Biochemist: A glutamate sits among the leucines, alanines and valine of a helical site on our target, a DUF3562 domain-containing protein. The binder is a 93-residue minibinder.

Target: MSGRYGNQRPQEFLPGIIMPPEIHGLLRKRVAEIEVSDTATNCLIAQARAESLVEALEVLKAIPAAAVERLYLVIVHSAEARLAELGG

Starting binder: SPDIDLDVRLAERLTLFLPPGKQELARQAIAAARSGDTDEVIRLAEQLLGNVDSEEERIMLVALFNAIARVLRIKLGPSPKLERLKRVIREAQ

The predicted pose of the binder on its target:
Amino acid sequence: MSGRYGNQRPQEFLPGIIMPPEIHGLLRKRVAEIEVSDTATNCLIAQARAESLVEALEVLKAIPAAAVERLYLVIVHSAEARLAELGG
Amino acid sequence: SPDIDLDVRLAERLTLFLPPGKQELARQAIAAARSGDTDEVIRLAEQLLGNVDSEEERIMLVALFNAIARVLRIKLGPSPKLERLKRVIREAQ
Repeated sequence: MSGRYGNQRPQEFLPGIIMPPEIHGLLRKRVAEIEVSDTATNCLIAQARAESLVEALEVLKAIPAAAVERLYLVIVHSAEARLAELGG
Repeated sequence: SPDIDLDVRLAERLTLFLPPGKQELARQAIAAARSGDTDEVIRLAEQLLGNVDSEEERIMLVALFNAIARVLRIKLGPSPKLERLKRVIREAQ
């Protein structure tokens, strides 16, 4: 299990979109928090945190405009999928 | 339409976490959103968000109506009625 923190490529999170490794890491963390949430309430809290991060990155122009809608869709999909696993 | 499918599925999943009586009203709100009936969505939002029984339920209903607002935004574009719905949701938080 070597290299799991240092070997992730940023663009594979959003194919065709390049972003700084630090931003990629934060977004991956927020999505992972959705994916591992243990209750519907915690899933929705994690979703809101991820969405707030995307909004902040958009305001700061820290990611391409093309990435904003794609990130939102990834976040919504992750939350829907996790809620389905949790029995919702 | 694929554009709204994820938000509709999210809202449908959240409905299942509500008490049975509120599930029917939430299903009506989703149906109204799919048909673009913003007035009916606002009416149902006021009814459901005005009758919340727990913090967990409040979180669920806010997320449900945020998903519904995104459906309406995609279908109809920005509008004063959509801003009214967003205000109803915000005031429930």

Structural biologist: That is the target's E80, which forms salt bridges with the starting binder's R9 and R13. Binder helices 1 and 4 face the site. Every structure and outcome here comes from computation, with nothing measured in an experiment.

Biochemist: What does F to Y at position 17 of the binder do?

Structural biologist: F17, in helix 1, rests against the target's A40, L83 and G88. Predicted affinity decreases sharply. The mutant has no reliable placement, so I can only infer that the added hydroxyl suits this nonpolar patch poorly.

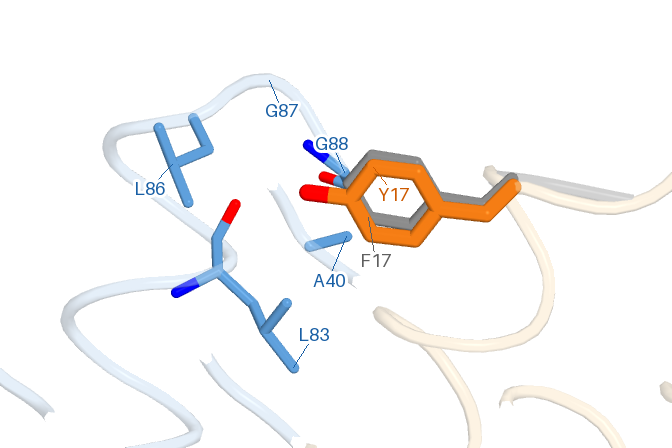
F to Y at position 17, overlaid on the earlier pose, with the old side chain gray, the new orange, and target residues including A40, L83 and G88 blue. Here and below, any dashes link polar atoms that lie close in one sampled model; the discussion ignores those that don't recur across predictions.

Biochemist: And L to F at position 10 with L to S at position 16?

Structural biologist: Both are in helix 1, where L10 touches target A79 and E80, and L16 touches target G88. The pair brings a large predicted loss. No dependable complex emerges, and this mutant cannot separate the two effects.

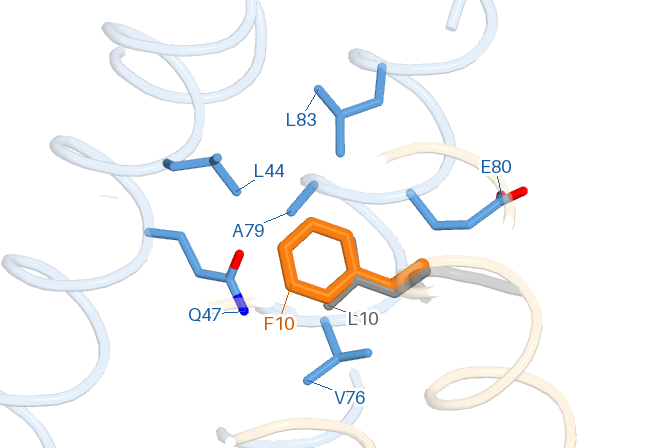
L to F at position 10, overlaid on the earlier pose near target L44, V76 and E80.

Biochemist: What about D to K at position 7 with R to D at position 13?

Structural biologist: In helix 1, D7 grazes target V76, while R13 meets target E80, L83, A84 and G88. Predicted affinity falls steeply, and the docking becomes uncertain. An aspartate might repel E80, though the lysine could also contribute.

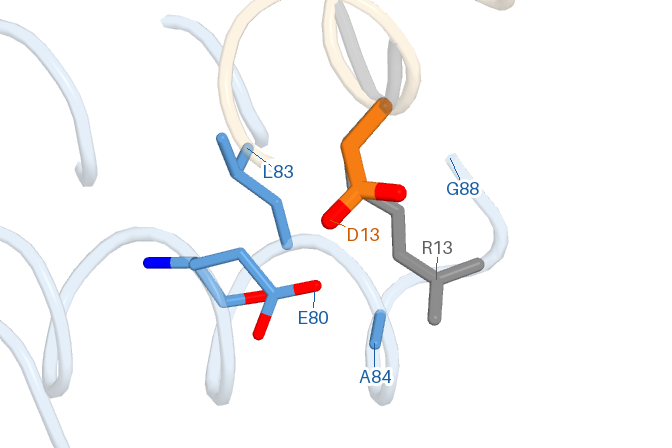
R to D at position 13, overlaid on the earlier pose near target E80, L83 and A84.

Biochemist: How does L to F at position 10 fare alone?

Structural biologist: Replacing just that leucine, beside target A79 and E80, gives a large predicted loss, again without a trustworthy pose. The ring is enough to upset the starting design, perhaps because this particular interface cannot accommodate its bulk.

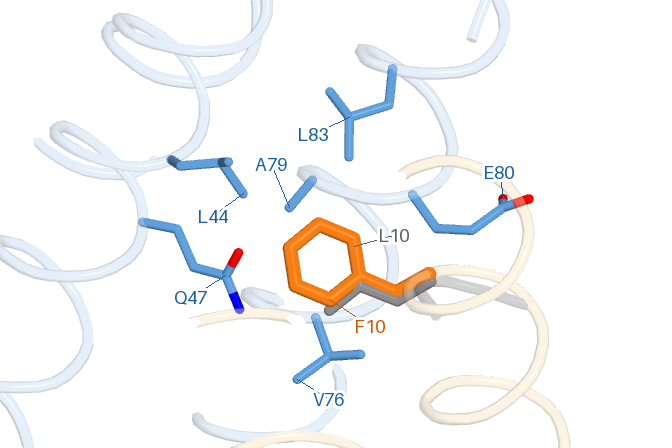
L to F at position 10, overlaid on the earlier pose near target Q47, A79 and L83.

Biochemist: And D to L at position 7?

Structural biologist: D7 only brushes target V76. Predicted affinity increases greatly, and this mutant becomes the running best. L7 settles against V76, binder D3 reaches target L73, and binder L6 adds target V76 and E80, although binder L16 leaves target G88. Leucine probably suits the nonpolar valine better than a carboxylate, which is costly to take out of water.

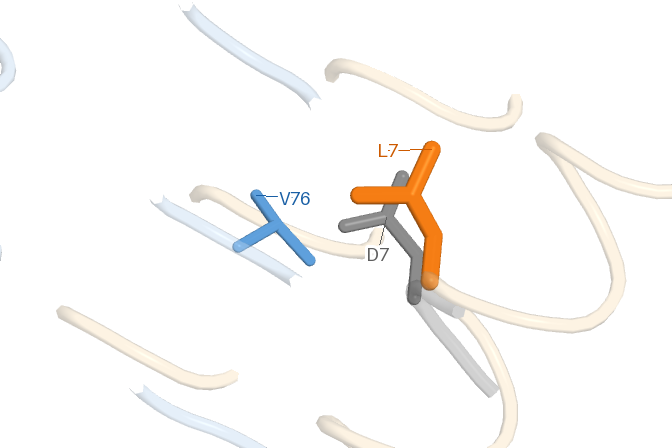
D to L at position 7, beside target V76.

Biochemist: With L7 carried forward, what about A to E at position 31 and M to L at position 60?

Structural biologist: A31, in helix 2, has no consistent target contact; M60, in helix 4, now touches target A40, T41 and L44. Predicted affinity is essentially unchanged, so neither mutation stays. E31 remains unengaged, L60 keeps only L44, and binder L6 loses target E80. New contacts from binder L16 to target G88 and binder E56 to target T41 may compensate.

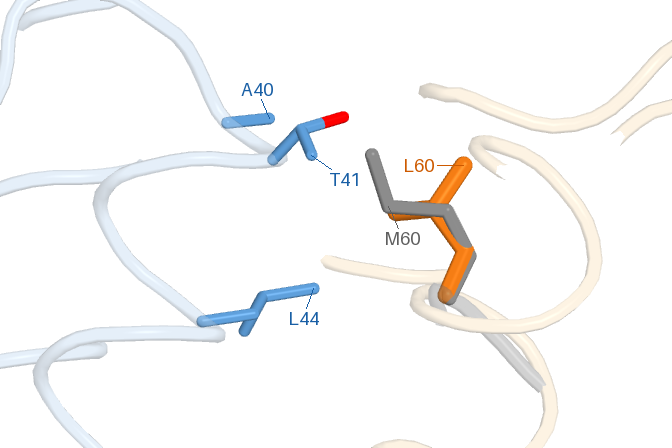
M to L at position 60, beside target A40, T41 and L44.

Biochemist: What comes of R to K at position 9 with R to I at position 13?

Structural biologist: On helix 1, R9 leans on target E80, while R13 forms a salt bridge with it and touches target L83 and A84. The predicted loss is large. Yet K9 makes its own bridge to E80, and I13 touches all three residues, so the contacts leave the loss unexplained.

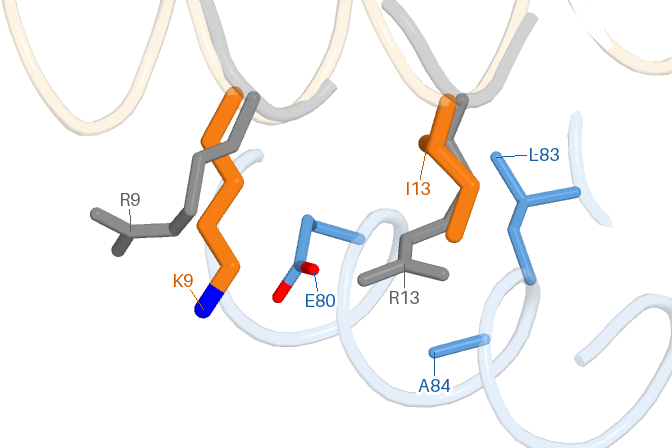
R to K at position 9 and R to I at position 13, beside target E80, L83 and A84.

Biochemist: And L to S at position 6 with R to P at position 13?

Structural biologist: L6, in helix 1, covers target V76, H77 and E80; R13 spans target E80, L83 and A84. Predicted affinity drops heavily, leaving no credible docking. Serine offers less nonpolar surface and proline can disrupt a helix, so either could be responsible.

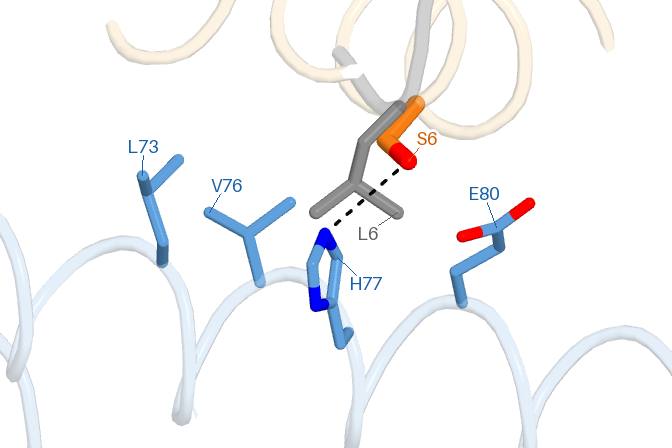
L to S at position 6, near target V76, H77 and E80.

Biochemist: What does R to V at position 70 do?

Structural biologist: R70, in helix 4, lies against target Y72. There is a predicted loss. V70 makes no lasting contact, binder I59 loses target I45, and binder D3 comes near the similarly charged target E69. Valine is probably too short to reach the tyrosine.

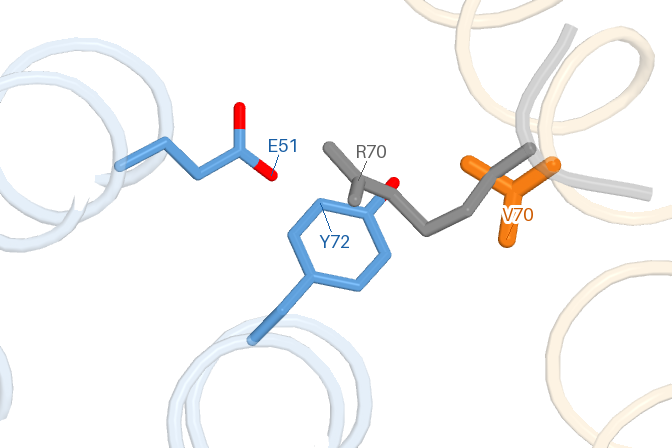
R to V at position 70, with target E51 and Y72.

Biochemist: How about L to H at position 6 with F to E at position 17?

Structural biologist: L6 touches target V76, H77 and E80, and F17 touches target A40 and L83. Predicted affinity decreases greatly. H6 merely skims H77 and E80, and E17 disengages. Binder L10 loses target E80, binder R13 loses its salt bridge, and binder L14 leaves target L83. Polar groups at both ends plausibly loosen helix 1 from the site, though their shares are unknown.

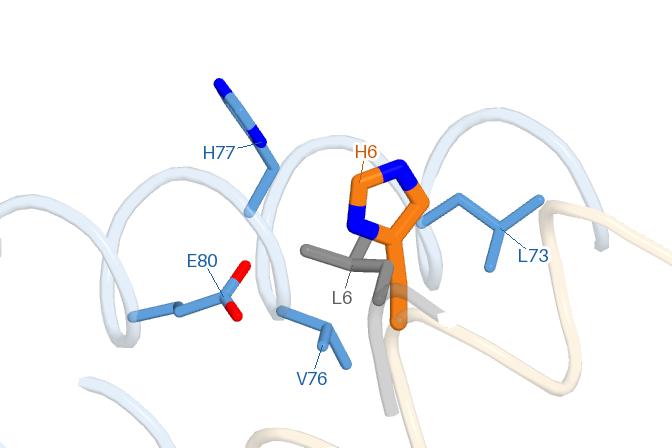
L to H at position 6, near target V76, H77 and E80.

Biochemist: And I to H at position 59?

Structural biologist: I59, in helix 4, sits against target L44 and I45. Predicted affinity holds about level, and the running best stands. H59 keeps both contacts and adds target T41, suggesting that its ring can supply similar packing.

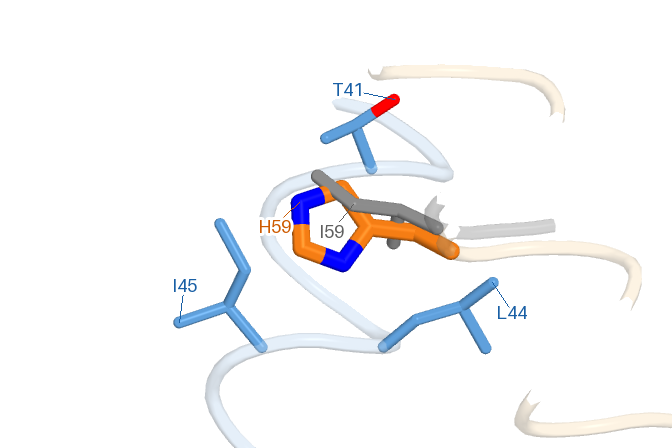
I to H at position 59, beside target T41, L44 and I45.

Biochemist: What about R to V at position 13?

Structural biologist: R13 pairs with target E80 and lies across target L83 and A84. Predicted affinity scarcely moves, so arginine stays. V13 retains L83 and A84, and binder F17 gains target L86 and G87, while binder L6 loses target E80 and binder I59 loses target I45. The salt bridge appears dispensable here, perhaps offset by the new packing.

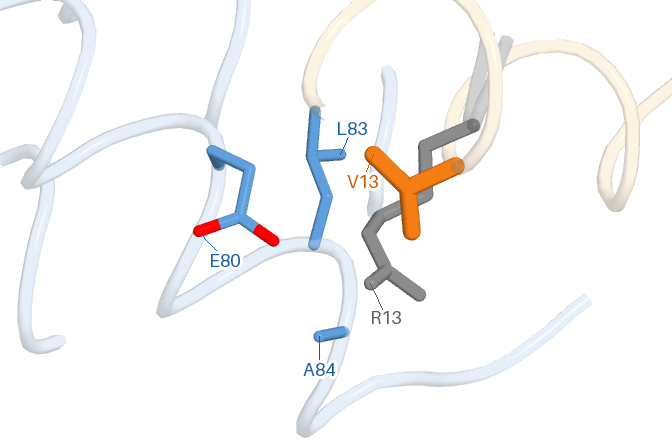
R to V at position 13, beside target E80, L83 and A84.

Biochemist: And L to N at position 6 with L to K at position 10?

Structural biologist: Both leucines contact target V76 and E80, and L6 also meets target H77. A large predicted loss follows, with no convincing placement. Putting polar groups against V76 is a likely cause, but neither mutation is isolated.

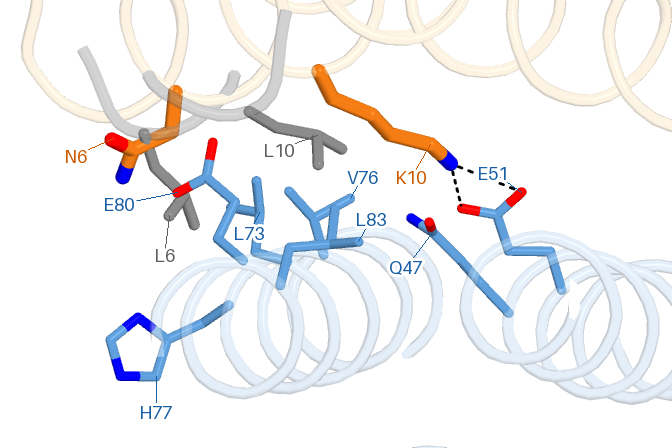
L to N at position 6 and L to K at position 10, near target V76, H77 and E80.

Biochemist: What do L to F at position 10 and L to S at position 16 do in the running best?

Structural biologist: Here L10 touches target V76 and E80, and L16 has no stable target partner. Predicted affinity increases, making this the running best, with both mutations kept. F10 spreads across target L44, Q47, V76, A79, E80 and L83, while S16 grazes target G88. Binder E56 gains target T41, and binder M60 loses target A40. The ring's broad packing may explain the gain, though S16 could contribute. This same pair gives a large predicted loss with D7, so L7 may seat the helix in a way that admits the ring.

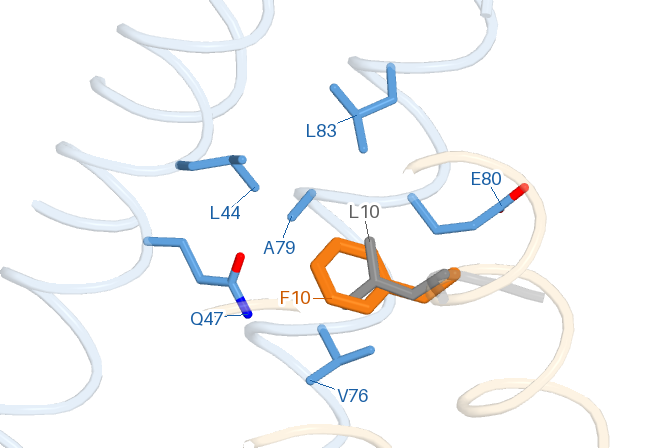
L to F at position 10, among target L44, Q47, V76, A79, E80 and L83.

Biochemist: How about F to I at position 17 with M to L at position 60?

Structural biologist: F17 contacts target A40, L83 and G88, and M60 contacts target L44. Predicted affinity stays much the same, and neither mutation is kept. I17 just brushes A40, L60 holds L44, and binder L14 loses target L83. The contacts do not explain why thinner packing costs so little, though both replacements remain nonpolar.

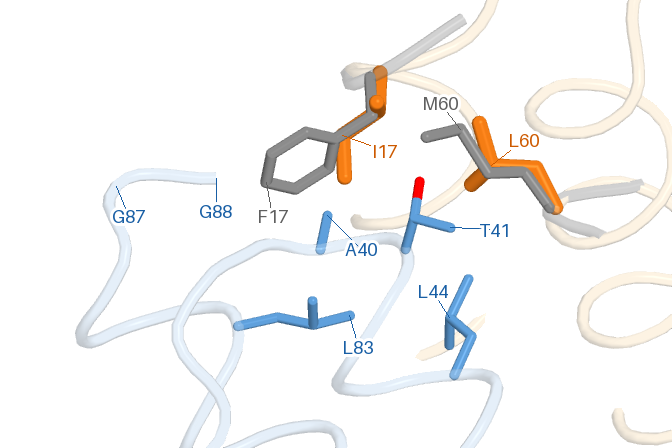
F to I at position 17 and M to L at position 60, near target A40, L44 and L83.

Biochemist: And F to S at position 10?

Structural biologist: F10 reaches from target L44 and Q47 across to V76, A79, E80 and L83. The result is a predicted loss. S10 retains only E80, probably leaving the surrounding nonpolar surface uncovered.

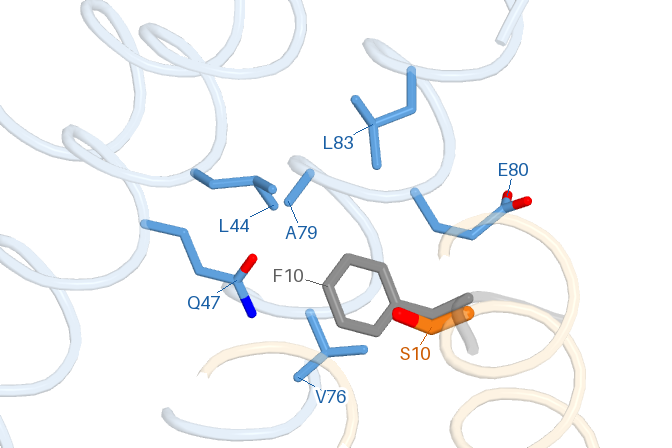
F to S at position 10, near target L44, V76, E80 and L83.

Biochemist: Which design is best overall?

Structural biologist: The one with D to L at position 7, L to F at position 10 and L to S at position 16. It shows a large predicted gain over the start, with a confidently modelled interface.

Its sequence: SPDIDLLVRFAERLTSFLPPGKQELARQAIAAARSGDTDEVIRLAEQLLGNVDSEEERIMLVALFNAIARVLRIKLGPSPKLERLKRVIREAQ

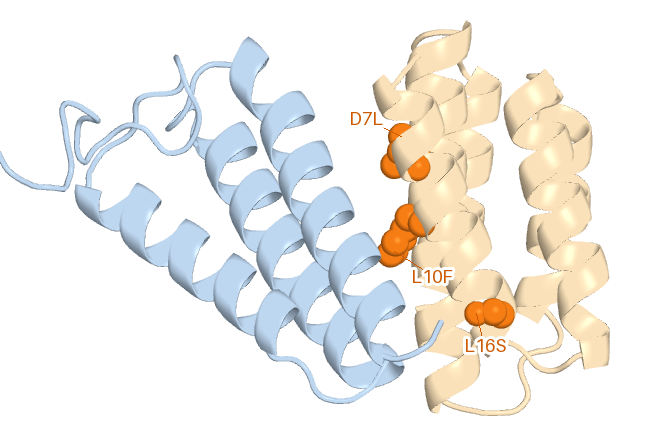
The final complex, target pale blue and binder pale orange, with side chains that differ from the start as orange spheres.

Biochemist: So what does this target want from a binder?

Structural biologist: The predictions favor a nonpolar face on binder helix 1: leucines at 6 and 7 over target L73 and V76, and phenylalanine at 10 reaching target L44 and L83, provided L7 is present. Binder L14 and F17 extend that face over target L83. At 13, arginine or valine can cover target L83 and A84. On binder helix 4, positions 59, 60 and 63 gather around target L44, with histidine tolerated at 59 and leucine at 60, while a long arginine at 70 reaches target Y72 and pairs with target E69.

They disfavor aspartate at 7, serine at 10, tyrosine at 17 and valine at 70. Polar residues at 6, lysine at 10, aspartate or proline at 13, glutamate at 17, and K9 with I13 also look risky, though that evidence comes only from double mutants.